Binder mutations against a GCN5-related N-acetyltransferase

The target was the GCN5-related N-acetyltransferase from Pararhodospirillum photometricum.

Target sequence: MWPNPRQPRPNNMALCLHRTERAPAITLVPLEEAEVSARLAGPDDPLVPAVVLHAAHQRALAGVAWYWCAPCLFIALDDGSVLGCASFLDADAPENHSVELGYGILPAFQGRGVATQGVALMLARARLACPQVIVTARTAVSNHASARVLEKNGFRPWGRAHDPDDGDLIVWRTG

Starting binder sequence: MSKLFRAFENEEDFEEYLEDLQEKYFFDPYFIYRFFALVFTSSGGKKLLKRLEKYFKKNFGFDEEDFR

A model of the two together, with the target as the first chain:
Amino acid sequence: MWPNPRQPRPNNMALCLHRTERAPAITLVPLEEAEVSARLAGPDDPLVPAVVLHAAHQRALAGVAWYWCAPCLFIALDDGSVLGCASFLDADAPENHSVELGYGILPAFQGRGVATQGVALMLARARLACPQVIVTARTAVSNHASARVLEKNGFRPWGRAHDPDDGDLIVWRTG
Amino acid sequence: MSKLFRAFENEEDFEEYLEDLQEKYFFDPYFIYRFFALVFTSSGGKKLLKRLEKYFKKNFGFDEEDFR
């Protein structure tokens, strides 16, 4: 039976949970290679875009270790909801100590600190495998929300941040 | 697996798919570009890669240097 929101509950604990403009605690769940293959064989999942799954599959076929290919879900610890996902986008990088990060948050969960936690978890994942890793990201200049998320995680503008074409992209890098 | 490629058999369907994706998932436009570029480059989709580059240049001003 699906919970019905037609009536607010007069309960301090329920009200505290309902007022969570605070970030829900999340964990990172890397998808297994077999799970990606199974999802690609089935109908599209509205929570994980097919192109993300295909990119992971193609990078694995090109010889990238699955650790670096795996799409990683941001999962709410309290109820198991998918809140977003992240991937490492650049296959070249463990030997060169550099990987590129991409992520996305489902619309219902934007502005709630999910991305900030998710990026922190992705940084920890990269550093676990490669302690000296430098993580990069590229964002559209107009994407101020992602800029704040990256800055909170210790990224700084680097490289093409001064693009004279009105900075179609900002290149970000961890220290 | 070619479900994704069938959605892009003509330019109108391609652009509608990209617009819908960007509205539903709120990824940075560059992340969307990168995921598709990885798929099209790996799968030999040079025509689709050219469409992708044209779309993102037109709608987000991405230069060829930004795609490097």
């Amino acid at each position: 039976m699906w919970p019905n929101p037609r009536q607010p509950r007069p309960n301090n604990m329920a009200l505290c949970l309902h007022r969570t403009e605070r970030a829900p605690a999340i964990t990172l769940v890397p998808l297994e290679e077999a799970e990606v293959s199974a999802r690609l064989a089935g109908p599209d999942d509205p929570l994980v875009p097919a192109v993300v799954l295909h990119a992971a599959h193609q990078r694995a076929l090109a010889g990238v270790a699955w650790y670096w290919c795996a799409p990683c879900l941001f999962i709410a610890l309290d109820d198991g909801s998918v809140l977003g996902c992240a991937s490492f986008l650049d296959a070249d990088a463990p030997e060169n100590h550099s990987v590129e990060l991409g992520y996305g948050i489902l619309p219902a969960f934007q502005g709630r600190g999910v991305a900030t936690q998710g990026v922190a978890l992705m940084l920890a994942r990269a550093r676990l495998a490669c302690p000296q890793v430098i993580v990069t990201a590229r964002t559209a200049v107009s994407n101020h929300a992602s800029a704040r998320v990256l800055e909170k995680n210790g990224f700084r503008p680097w490289g093409r941040a001064h693009d004279p074409d009105d900075g179609d992209l900002i290149v970000w890098r961890t220290g | 697996m070619s479900k994704l490629f069938r959605a892009f058999e003509n330019e109108e369907d391609f652009e509608e798919y990209l617009e819908d994706l960007q509205e539903k998932y709120f990824f940075d436009p560059y992340f969307i570009y990168r995921f598709f570029a990885l798929v099209f480059t790996s799968s030999g989709g040079k025509k689709l890669l050219k469409r992708l580059e044209k779309y993102f240049k037109k709608n987000f001003g991405f230069d060829e240097e930004d795609f490097r």

All structures and effects on binding described here were computed, not measured.

Trial 1. Phe60Ile + Phe62Tyr was predicted to impair binding relative to the starting design. Binder Phe60, in helix 4, had only grazed target Asp168, while the loop residue Phe62 had rested against target Leu169. The variant could not be placed reliably, leaving the cause unclear.

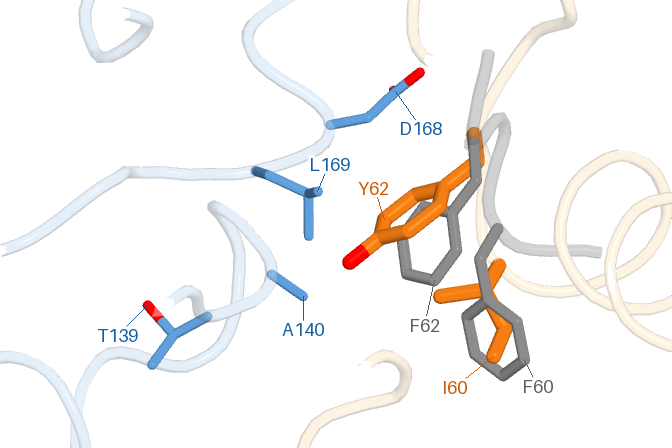
Phe60Ile + Phe62Tyr overlaid on the earlier pose, with old side chains gray, new ones orange, and target Thr139, Ala140, Asp168 and Leu169 blue. In every panel, a dashed line is a polar contact in that particular model; only those that persist from model to model count as bonds in the text.

Trial 2. Ser43Met was predicted to improve binding and was carried forward. Both side chains at this helix 3 position merely brushed target Gln58, and binder Tyr25 lost its packing against target Leu47. The contacts did not explain the gain, though methionine's greater preference for helices may have contributed.

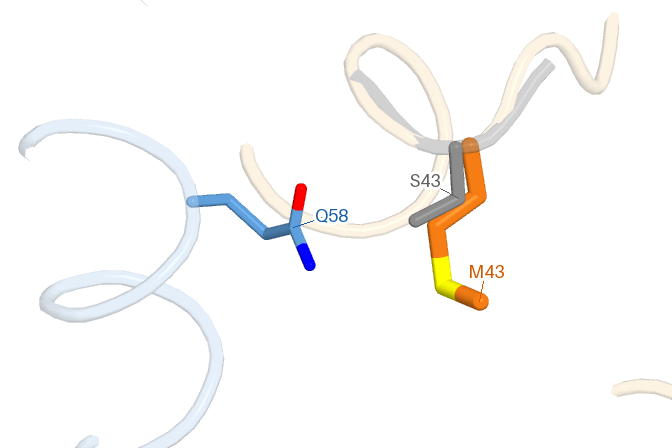
Ser43Met beside target Gln58.

Trial 3. Leu21Met + Phe26Thr + Phe27Val + Phe31Ile was predicted to impair binding greatly. Binder Leu21 and Phe27 had shared target Pro49, and the replaced rings had together covered target Cys85, Gly102, Tyr103, Gly104 and Gln110. No dependable pose emerged. The shorter, branched side chains perhaps could not span that surface.

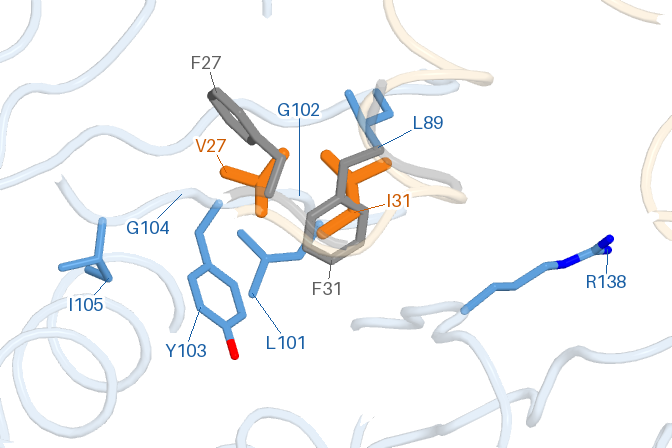
Phe27Val + Phe31Ile on the earlier pose, near target Leu89, Gly102, Tyr103 and Gly104.

Trial 4. Lys24Arg left predicted binding about the same and was not kept. The helix 2 lysine had skimmed target Leu106 and Pro107, whereas arginine lay against target Pro46. Other contacts appeared, including a salt bridge from binder Arg34 to target Asp90, but brought no evident benefit.

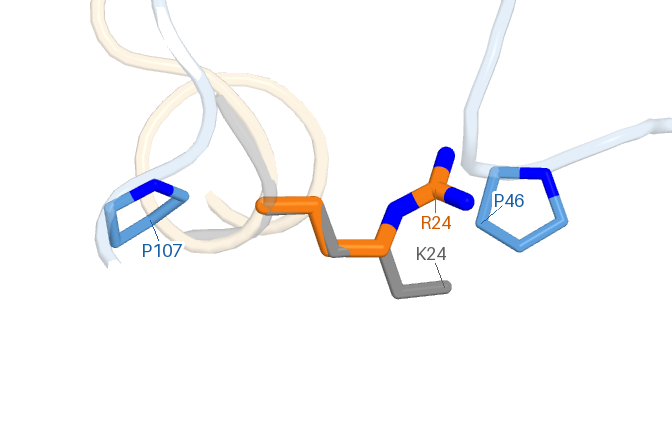
Lys24Arg with target Pro46 and Pro107.

Trial 5. For Phe31Glu + Phe35Tyr, the prediction was severely impaired binding. In helix 3, binder Phe31 had covered target Gly102 and Tyr103, and Phe35 had sat among target Val51, Val52, Ser87 and Leu89. The new pose was uncertain, but burying a charge and a hydroxyl on this largely nonpolar surface was plausibly costly.

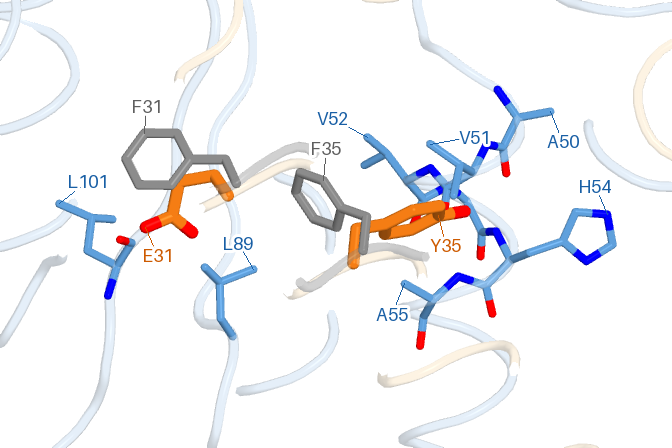
Phe31Glu + Phe35Tyr on the earlier pose, near target Val51, Val52, Leu89 and Leu101.

Trial 6. Met43Lys was predicted to impair binding sharply. The methionine had made only glancing contact with target Gln58, too little to explain why the variant had no reliable pose. A positive charge may have been unwelcome near the target helix bearing Arg59.

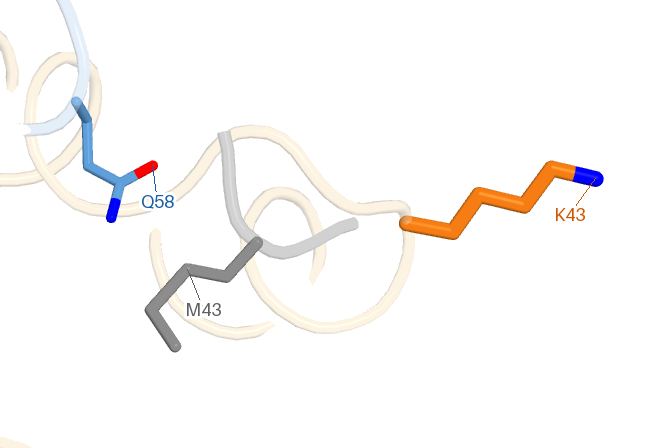
Met43Lys on the earlier pose, beside target Gln58.

Trial 7. Ser2Lys + Tyr25Ser + Phe60Tyr + Phe62Tyr was predicted to impair binding greatly. Binder Ser2 had hydrogen-bonded to target Asp44, while Tyr25 had bonded to the backbone of target Leu47 and Cys85 and nestled against Pro49 and Gly104 through Leu106. Binder Phe62 had met target Leu169, and Phe60 had lacked a steady partner. Losing the Tyr25 ring was a likely cause, though it was not isolated and the new pose was unresolved.

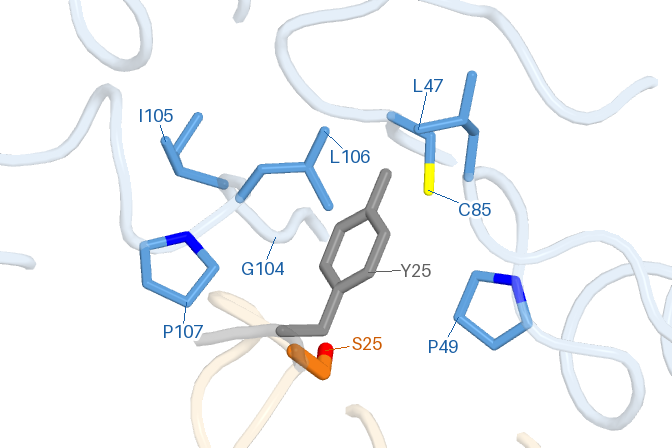
Tyr25Ser on the earlier pose, among target Leu47, Pro49, Cys85 and Leu106.

Trial 8. Tyr25Phe + Phe26Gly + Phe31Gln + Phe35Leu improved predicted binding and became the best design so far. Lacking the hydroxyl, binder Phe25 gave up tyrosine's hydrogen bonds and lay along the nonpolar target loop from Pro46 to Pro49. The backbone hydrogen bond with target Ile105 passed from binder residue 26 to 25, a shift that the flexible, lightly contacting Gly26 may have allowed. Binder Gln31 stayed against target Gly102, reached Leu89 and hydrogen-bonded to the backbone of Tyr103 and Arg138, which a phenyl ring could not do. Binder Leu35 retained target Val51, Val52 and Leu89 but not Ser87. Elsewhere, binder Leu21, Phe27 and Tyr30 gained packing, while Tyr30 lost a hydrogen bond to target Glu100 and Phe62 left target Leu169. No single mutation could be credited.

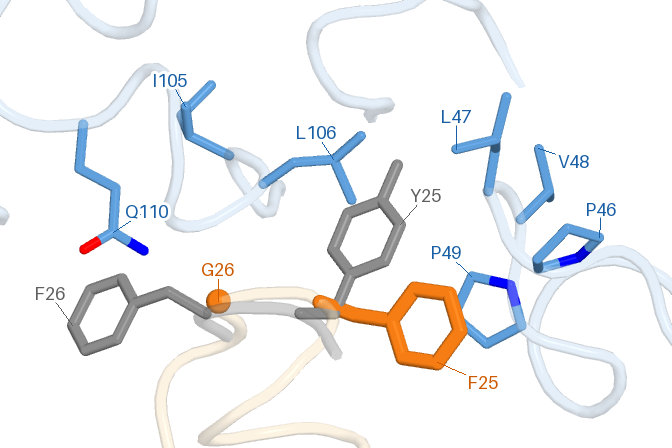
Tyr25Phe + Phe26Gly with target Pro46 through Pro49, Ile105, Leu106 and Gln110.

Trial 9. Arg34Lys + Asp66Glu was predicted to improve binding, and both mutations were kept. Binder Lys34 preserved the salt bridge to target Glu100 and the contact with Leu89. It no longer pressed against target Arg138, although the like charges remained close. Binder Glu66 only skirted target Asp166 and Leu169, where aspartate had leaned on Leu169. Less crowding of positive groups was a possible reason, but neither mutation was tested alone.

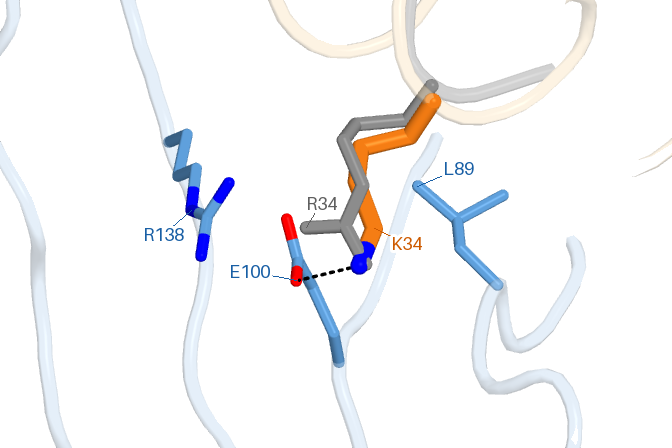
Arg34Lys with target Leu89, Glu100 and Arg138.

Trial 10. With Leu38Ile + Ser42Leu, predicted binding was heavily impaired. Binder Leu38 had fitted against target Ala55, Arg59 and Ala91, and Ser42 against target Gln58. No trustworthy pose remained. Branching near the backbone at 38 or added bulk at 42 may have kept helix 3 from seating.

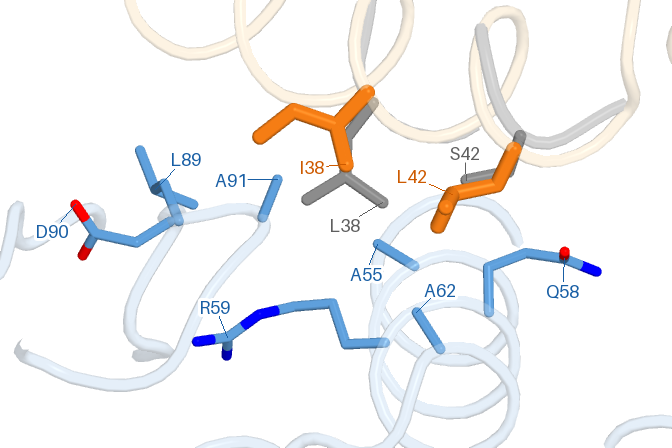
Leu38Ile + Ser42Leu on the earlier pose, near target Ala55, Gln58, Arg59 and Ala91.

Trial 11. Tyr17Asn + Glu23Gln + Lys24Phe + Phe25Glu was predicted to impair binding greatly. Binder Asn17 lost tyrosine's hydrogen bonds to the backbone of target Ala50 and Val51. Binder Glu25 kept the backbone bond with target Ile105 but left the Pro46 to Pro49 loop. Binder Phe24 now reached target Pro49, and the Gln23 backbone bonded to target Gln110, while the binder's N-terminus released target Asp44. The new contacts apparently could not replace helix 2's original anchors.

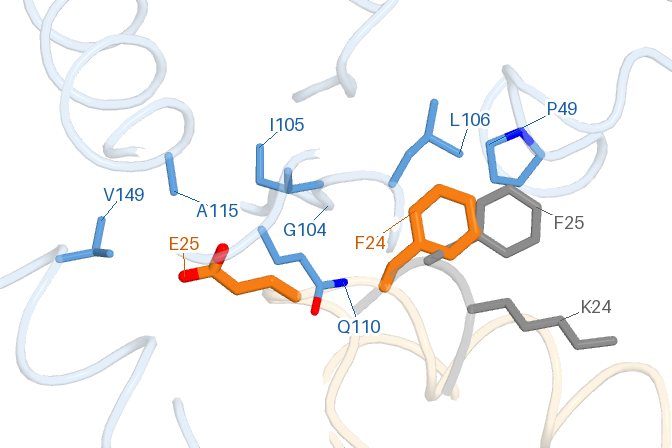
Lys24Phe + Phe25Glu, with the old binder overlaid on the new pose, near target Pro49, Ile105, Leu106 and Gln110.

Trial 12. Ser2Arg + Tyr17Lys + Phe27Leu + Gln31Lys severely impaired predicted binding. Binder Ser2, Tyr17 and Gln31 had all supplied hydrogen bonds, and Phe27 had sat among target Pro49, Val52, Cys85, Tyr103 and Gly104. The variant's placement was uncertain. Long cationic side chains probably matched those bonds poorly, and leucine may have underfilled the ring's site.

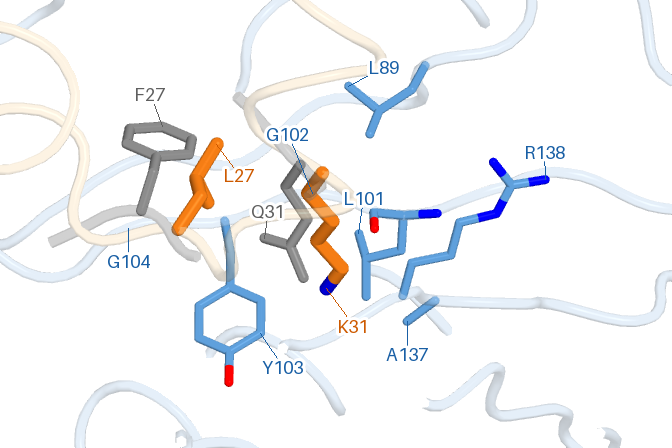
Phe27Leu + Gln31Lys on the earlier pose, near target Leu89, Gly102, Tyr103 and Arg138.

Trial 13. Leu21Tyr + Ser42Leu was predicted to impair binding strongly. Binder Leu21 had bridged target Pro49 and Val51, and Ser42 had adjoined target Gln58. No credible pose was found. Either larger side chain might have crowded its site; Ser42Leu had also appeared in trial 10, but never alone.

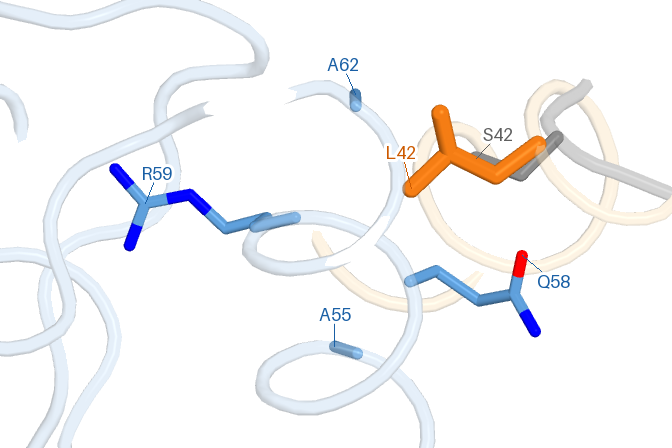
Ser42Leu on the earlier pose, facing target Ala55, Gln58, Arg59 and Ala62.

Trial 14. Tyr30His + Phe67Pro brought a large predicted impairment of binding. Binder Tyr30 had spread over target Arg138, Ala140, Asp168 and Leu169, the last shared with binder Phe67. The new pose was unreliable, but smaller rings may have left this patch poorly covered.

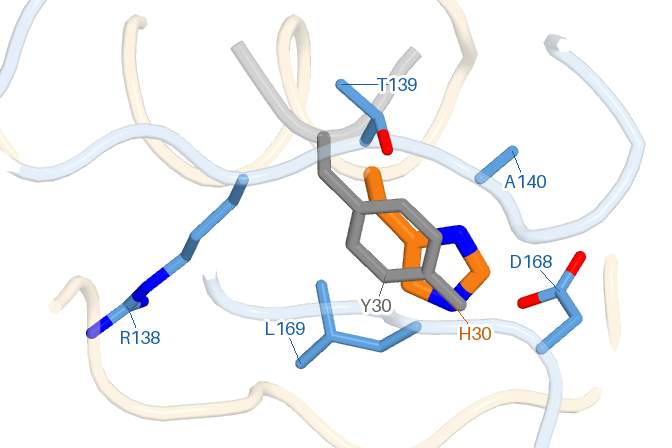
Tyr30His on the earlier pose, near target Arg138, Ala140, Asp168 and Leu169.

Trial 15. Phe36Lys + Phe67Leu was predicted to impair binding greatly. Binder Phe36 had touched target Val51, and Phe67 target Leu169. The variant found no convincing placement. Lysine may have disrupted nonpolar packing around helix 3, although the loss of Phe67, shared with trial 14, could also have been responsible.

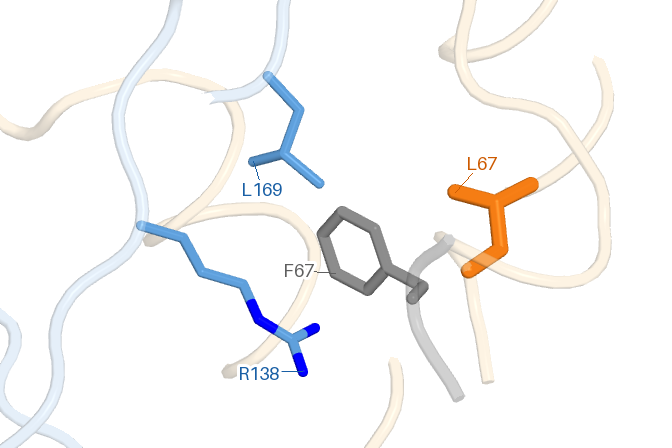
Phe67Leu on the earlier pose, beside target Arg138 and Leu169.

Trial 16. After Gly26Ala + Phe27Met + Lys34Glu + Ser42Ala, predicted binding was badly impaired. The mutations altered the binder loop beside target Tyr103 and Gly104, removed a hydroxyl near target Gln58, and reversed the charge paired with target Glu100. Repulsion there was plausible, but with combined mutations and no reliable pose it remained an inference.

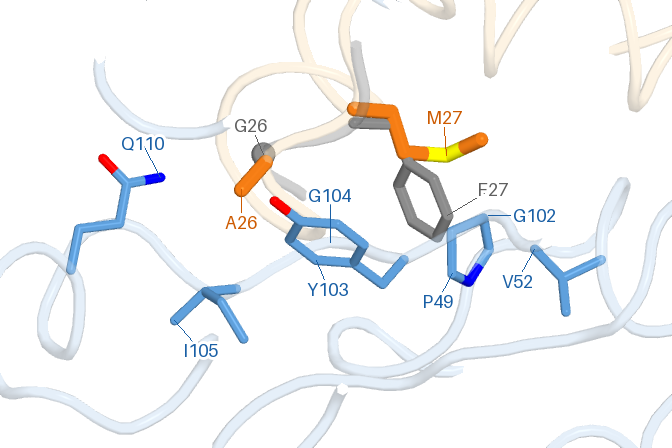
Gly26Ala + Phe27Met on the earlier pose, near target Pro49, Val52, Tyr103 and Gly104.

Trial 17. Glu23Lys was predicted to impair binding. Either side chain at this helix 2 position scarcely reached target Pro107, so local contacts offered no explanation. Farther away, binder Ser2 and Lys3 lost their hydrogen bonds to target Asp44 and binder Leu4 left target Val51, while binder Met1 gained target His54.

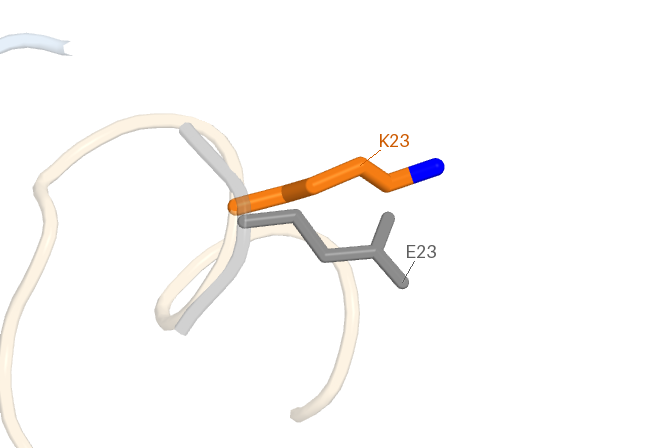
Glu23Lys, with no target residue near enough to be drawn.

Trial 18. Leu4Phe was predicted to impair binding severely. The ring in helix 1 met target Ala50, Val51 and His54, just as leucine had. However, binder Ser2, Leu21 and Phe25 lost contacts with target Asp44, Val51 and Val48, respectively. The extra bulk may have displaced the binder, outweighing new contacts from its Phe25 and Tyr30 to target Leu106 and Arg138.

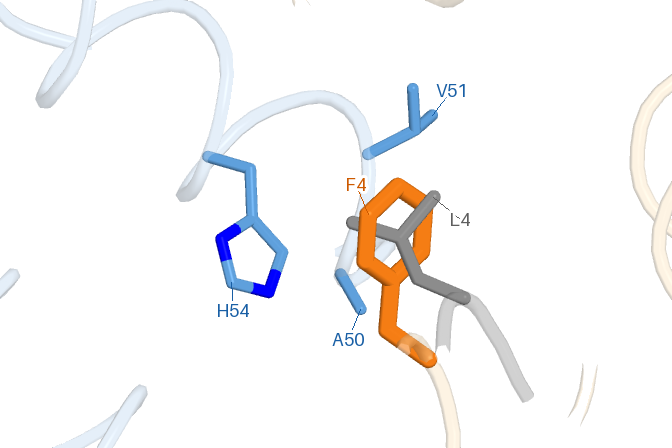
Leu4Phe against target Ala50, Val51 and His54.

The best design overall came from trial 9 and carried Tyr25Phe + Phe26Gly + Phe31Gln + Arg34Lys + Phe35Leu + Ser43Met + Asp66Glu. It was predicted to bind far better than the start, with a confidently modelled interface.

Final binder sequence: MSKLFRAFENEEDFEEYLEDLQEKFGFDPYQIYKLFALVFTSMGGKKLLKRLEKYFKKNFGFDEEEFR

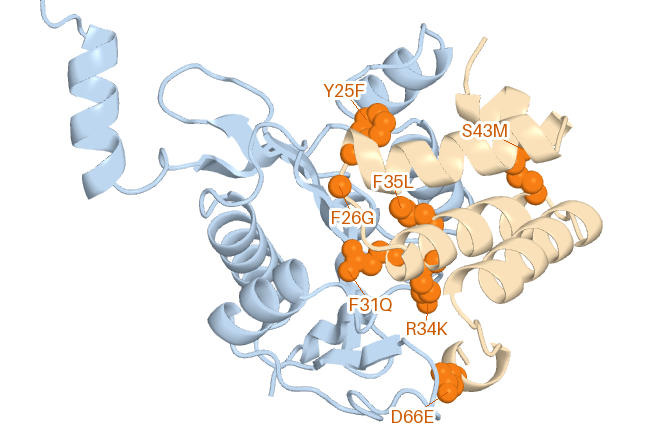
The final complex, with the target pale blue, the binder pale orange, and side chains that differ from the start as orange spheres.

The predictions favored a nonpolar binder face over target Pro46 through Ala55: leucines at 4, 21, 35 and 38, and phenylalanines at 25, 27 and 36, with glycine at 26 in the loop. Binder Tyr30 and Phe67 covered target Leu169. The favored polar groups had specific partners, with binder Tyr17 and Gln31 bonding to target backbone, Lys34 to target Glu100, and Ser2 to target Asp44. Binder Asp28, never varied, bonded to target Ala140 and Asn143. At binder position 43, methionine was preferred despite little contact.

Single mutations argued against phenylalanine at binder position 4 and lysine at 23 or 43. Less certainly, because the mutations came in groups, the predictions disfavored smaller side chains at 27, 30 and 67, charges at 17, 25, 31 and 36, an acid at 34, and extra bulk at 21 or 42.